The starting design was a 66-residue minibinder that lay against a YraN family protein from Thermosynechococcus, using two helices and the loops flanking them. All complexes described here were modeled, and the binding outcomes were predicted from those models rather than measured.

Target: MRHVGDRGEAVVAAWLQTQRCQILAQNWSCPWGELDIVACDSEGAVHFVEVKTRRSHNWDSDGLGAISPSKQRRLILAAQAFLECQPQWQDRPCCFDVALVRYRAGTYRLHRYLEHAFTLDFTN

Starting design: NNVPPGALSPAQMRALKRRTVREMSEEMHAAGDRAGLRKFLEEAIGYARFPKSRAAFLALQRRFLD

In the binder's N-terminal loop, Leu8 made a backbone-to-backbone hydrogen bond with Cys94, in a target strand. Binder helix 1 set Met13, Leu16, Thr20 and Met24 along a largely nonpolar surface that included target Ile76, Leu77, Phe96 and Phe122, while its Lys17 and Glu27 formed salt bridges with target Glu84 and Arg73, respectively. From binder helix 2, Phe40, Glu43 and Tyr47 gathered around target Trp32. Each round altered the best design so far, called the parent, and was compared with it.

Round 1 tested L8E+F50W and gave a predicted loss. Binder Glu8 kept the backbone bond to target Cys94 but gave up leucine's packing against Phe96 and Phe122, while binder Trp50 reached target Gln90 as well as Glu84. A carboxylate beside aromatic rings was a plausible cost, although the two changes were not tested separately.

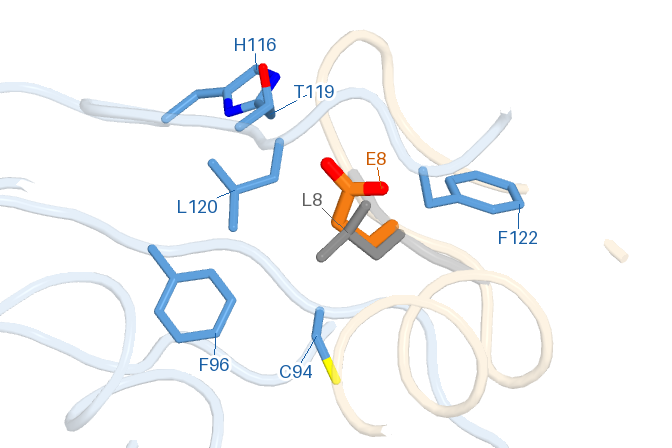
L8E near target Cys94, Phe96 and Phe122, with the old side chain in gray, the new one in orange and target residues in blue. The close-ups each come from a single predicted structure, whose polar contacts are dashed; a bond that most other predictions lack is treated as absent in the text.

Round 2, L16F+E43A, also produced a predicted loss. Binder Phe16 met target Ile76, Leu120 and Phe122 just as leucine had, and binder Ala43 still touched target Pro31 and Trp32. With the partners unchanged, the contacts did not explain the result.

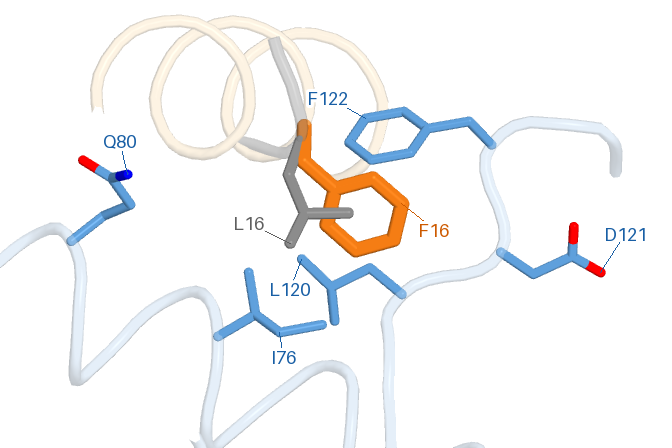
L16F among target Ile76, Leu120 and Phe122.

In round 3, M13L+K17E+R19E led to a large predicted loss, and the binder adopted a different pose. Its Leu13 touched target Gln80 without methionine's reach to Cys94 and Phe96. Binder Glu17 lay against target Trp32, with the Glu84 salt bridge gone, and binder Glu19 lacked arginine's hydrogen bond to the target Asp121 backbone. Reversing two positive charges near acidic target residues may have displaced the helix.

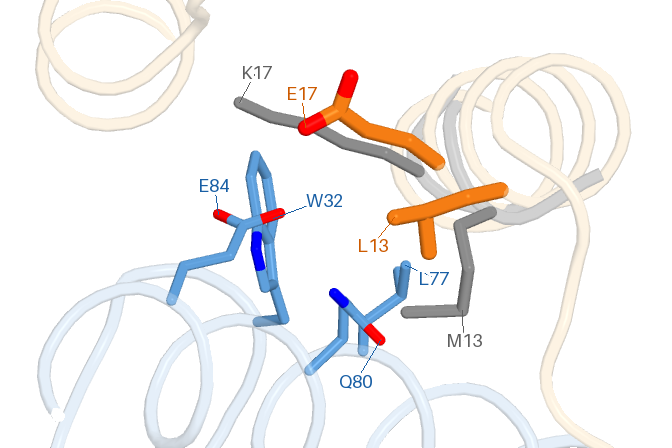
M13L and K17E with target Trp32, Gln80 and Glu84, the old binder superimposed on the new pose.

Round 4 introduced A7Q+A15F, a predicted gain that became the new parent. Binder Ala7 had only grazed the target, whereas Gln7 rested against target Cys95. On helix 1, Phe15 reached target Phe122 from a position with no lasting contact before, although binder Leu16 slipped off target Ile76. Both larger side chains covered additional surface, and either could have supplied the benefit.

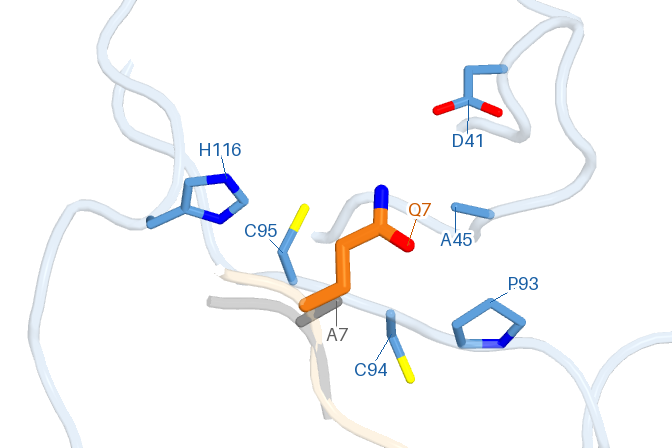
A7Q beside target Pro93, Cys94, Cys95 and His116.

With M24E+A44V, round 5 returned a large predicted loss, and the binder could not be placed reliably. In the parent, Met24 had lain against target Arg73 and Leu77, and Ala44 had just brushed target Trp32. Glutamate may have been too polar to sit against leucine, or the branched valine may have crowded helix 2.

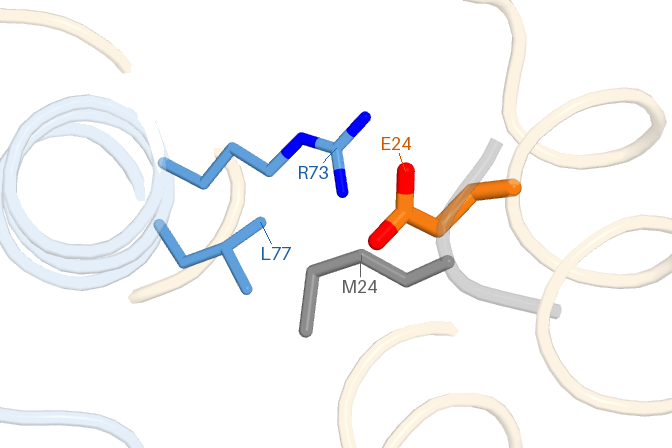
M24E near target Arg73 and Leu77, with the variant superimposed on the parent's pose.

Round 6 combined L16F+R19Y. The predicted loss was large, and no dependable pose emerged. The parent's Leu16 had packed against target Leu120 and Phe122, and its Arg19 had bonded to the target Asp121 backbone. This second setback involving Phe16 suggested that a rigid ring fitted poorly there, though another change accompanied it each time.

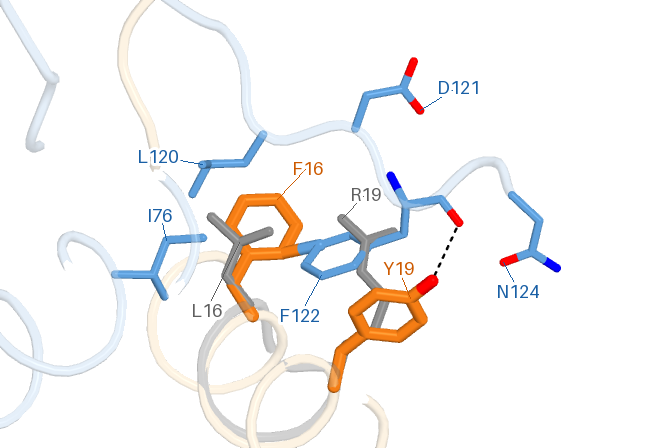
L16F+R19Y with target Ile76, Leu120, Asp121 and Phe122.

Round 7 paired L16V+A44N and likewise gave a large predicted loss with an uncertain pose. Valine is shorter than leucine and less suited to a helix, so it may have weakened packing against target Leu120 and Phe122. Binder position 44, near target Trp32, had also been enlarged again, leaving crowding as an alternative explanation.

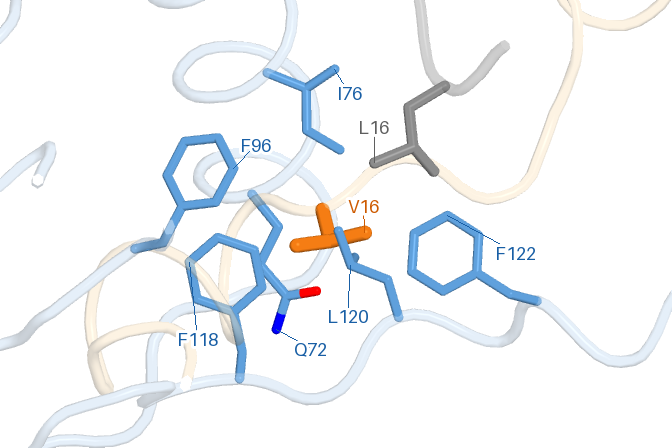
L16V near target Ile76, Leu120 and Phe122, with the variant overlaid on the parent's pose.

In round 8, P10R+R49W brought a large predicted loss. Binder Arg10 touched target Gln90 and Asp91 instead of Asp91 and Arg92. Binder Trp49 only skimmed target Glu84, where arginine had provided packing and a backbone hydrogen bond, and binder Phe50 lost that partner too. Loosening this loop may have outweighed a new contact between binder Gln7 and target Pro93.

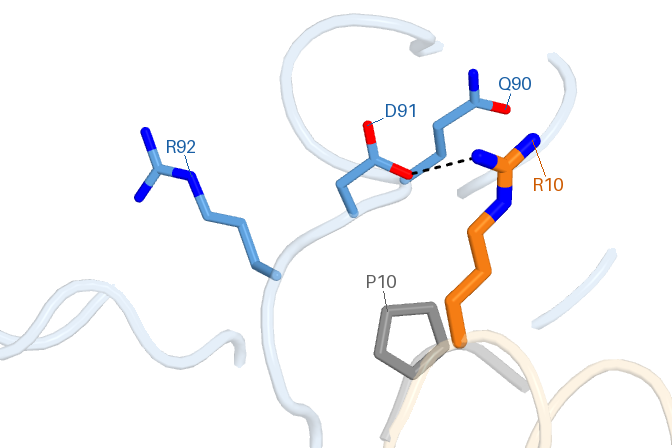
P10R beside target Gln90, Asp91 and Arg92.

Round 9, E23W+Y47I, ended in a large predicted loss. The parent's Glu23 had formed a salt bridge with target Arg73, whereas Trp23 found no stable partner. Binder Ile47 retained target Trp32 and Ala81 but not Pro31, and the backbone bond between binder Arg49 and target Glu84 disappeared. Aromatic rings pack well against proline, so removing the ring, the charge pair or both could have been responsible.

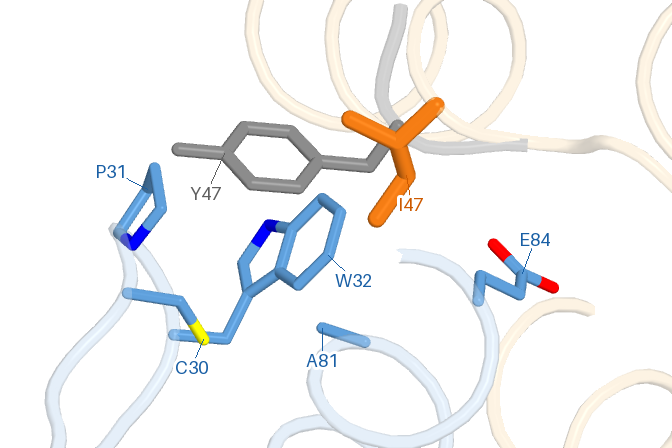
Y47I among target Pro31, Trp32, Ala81 and Glu84.

Round 10 applied Q12K+M13G+F40Y, for a large predicted loss and no trustworthy placement. In the parent, Gln12 had touched target Phe122, Met13 had packed against target Ala79, Cys94 and Phe96, and Phe40 had spanned target Trp32 and Leu77. Glycine removes a side chain and tends to destabilize helices, making it a likely contributor, but the added charge and hydroxyl could not be excluded.

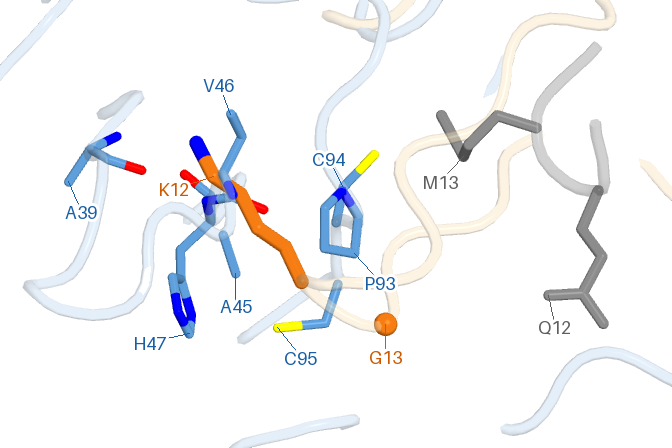
M13G and Q12K with target Pro93, Cys94 and Cys95, the variant overlaid on the parent's pose.

Round 11 tested M13L+K17V and yielded a predicted gain, so both changes were carried forward. Binder Leu13 kept target Cys94 and Phe96 and exchanged Ala79 for Gln80. Binder Val17 gave up the salt bridge with target Glu84 but added Ile76 alongside Gln80, suggesting that nonpolar packing could replace the charge pair. The result also implied that the glutamates, more than Leu13, had caused the loss in round 3.

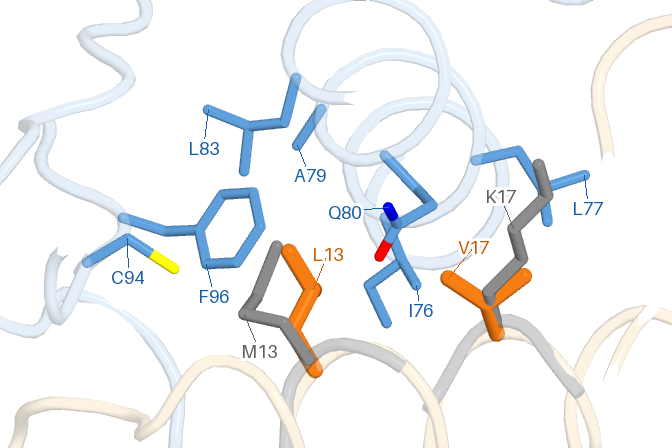
M13L+K17V with target Ile76, Gln80, Cys94 and Phe96.

In round 12, A11R+F15A left predicted binding about the same, and the parent was retained. Binder position 11 had no persistent contact with either side chain. Binder Ala15 no longer reached target Phe122, and binder Leu8 lost packing against target Cys94 and Phe96, while binder Leu16 regained target Ile76. The Phe15 ring therefore appeared dispensable in this background.

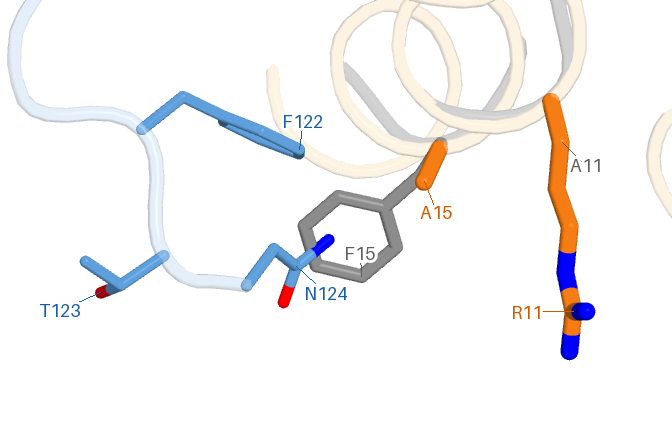
A11R+F15A with target Phe122, Thr123 and Asn124.

Round 13, P10S+E23A, was neutral in the prediction and was not adopted. Binder Ser10 kept target Asp91 but lost Arg92, and binder Ala23 could not form the salt bridge with target Arg73. A new bridge from binder Arg14 to target Asp91, together with contact between binder Leu16 and target Ile76, may have compensated. Tolerance of alanine at position 23 suggested that the missing bridge alone did not explain round 9.

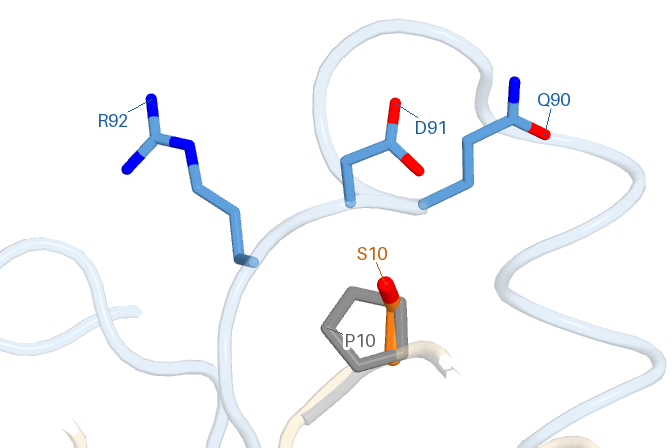
P10S beside target Gln90, Asp91 and Arg92.

With R19Q+E43D, round 14 made little predicted difference, and the parent stood. Binder Gln19 dropped the hydrogen bond to target Asp121, while the shorter binder Asp43 still met target Pro31 and Trp32. Binder Leu8 and Leu16 shifted their contacts as in round 12. The arginine's bond seemed unnecessary here.

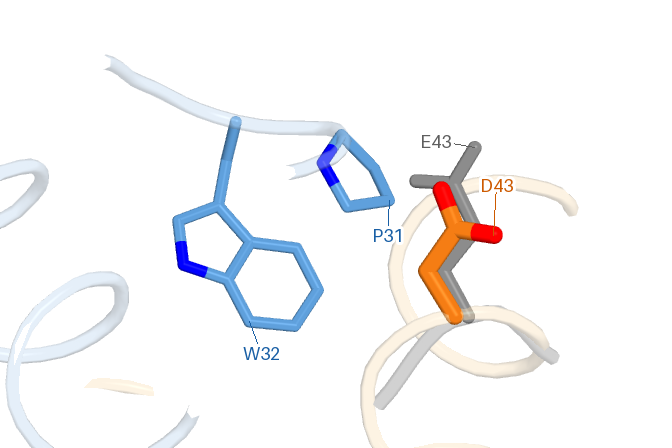
E43D next to target Pro31 and Trp32.

Round 15 introduced R19W+F50K, again with no appreciable predicted gain or loss, and neither was kept. Neither new side chain engaged the target consistently, whereas binder Arg19 had bonded to target Asp121 and binder Phe50 had lightly touched target Glu84. Binder Leu16 recovered target Ile76 as binder Leu8 lost packing against target Cys94 and Phe122. Both altered side chains appeared peripheral.

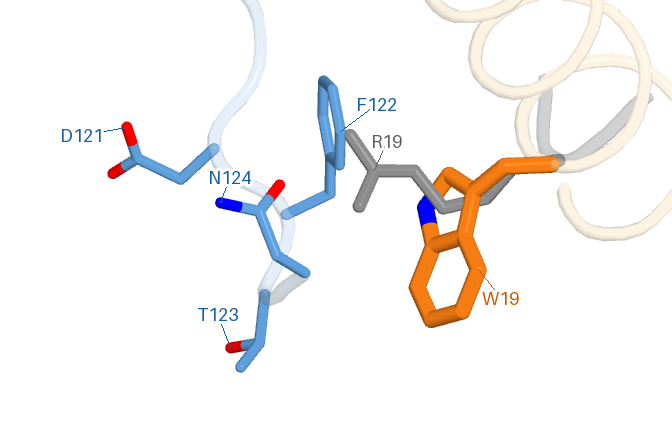
R19W near target Asp121, Phe122, Thr123 and Asn124.

Round 16 combined T20I+E43D+F50N, giving a predicted gain and a new parent. Binder Ile20 kept threonine's contacts with target Arg73 and Leu77 and added Ile76, consistent with a nonpolar group suiting that helix face better than a hydroxyl. Binder Asp43 retained target Pro31 and Trp32, and binder Asn50 gained a backbone hydrogen bond with target Glu84. Elsewhere, binder Leu16 and Tyr47 picked up target Ile76 and Cys85, respectively, while binder Leu8 lost packing against target Cys94, Phe96 and Leu120. Because E43D had belonged to a neutral pair, the other two changes were the likelier contributors, though neither was isolated.

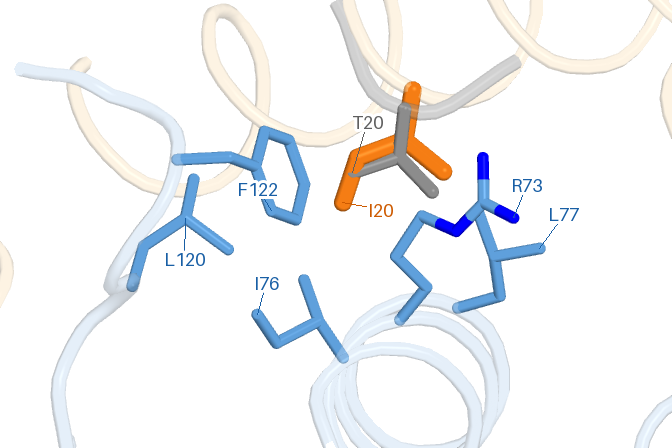
T20I with target Arg73, Ile76 and Leu77.

The round 16 design was the best overall. It carried A7Q+M13L+A15F+K17V+T20I+E43D+F50N and showed a large predicted gain over the start, with a confidently modeled interface.

Final design: NNVPPGQLSPAQLRFLVRRIVREMSEEMHAAGDRAGLRKFLEDAIGYARNPKSRAAFLALQRRFLD

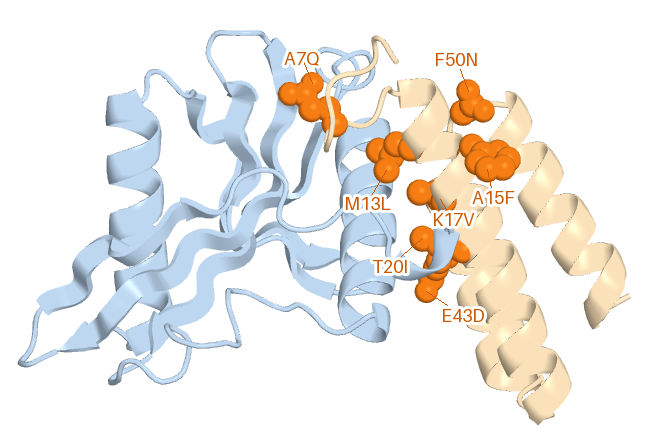
The whole final complex, with the target in pale blue, the binder in pale orange and side chains that differ from the start as orange spheres.

Taken together, the predictions favored an aliphatic face on binder helix 1, with Leu13, Leu16, Val17, Ile20 and Met24 covering the target helix from Arg73 to Gln80, and binder Glu27 pairing with target Arg73. On binder helix 2, the favored designs kept aromatic Phe40 and Tyr47, with either acidic residue at position 43, around target Pro31 and Trp32. At the edges, binder Gln7 rested on target Cys95, and backbone hydrogen bonds joined binder Leu8 to target Cys94 and binder positions 49 and 50 to target Glu84. Binder positions 10, 11, 15, 19, 23 and 50 each tolerated at least some substitution.

The predictions disfavored variants that put glutamate at binder positions 8, 17 or 24, put glycine at 13, replaced Leu16 with phenylalanine or valine, enlarged Ala44, removed the Tyr47 ring or put tryptophan at 49. Each of these came with other changes, so the individual cautions remained inferences. Overall, the models favored extending nonpolar coverage of the target helix while preserving the aromatic cluster and the backbone bonds beside it.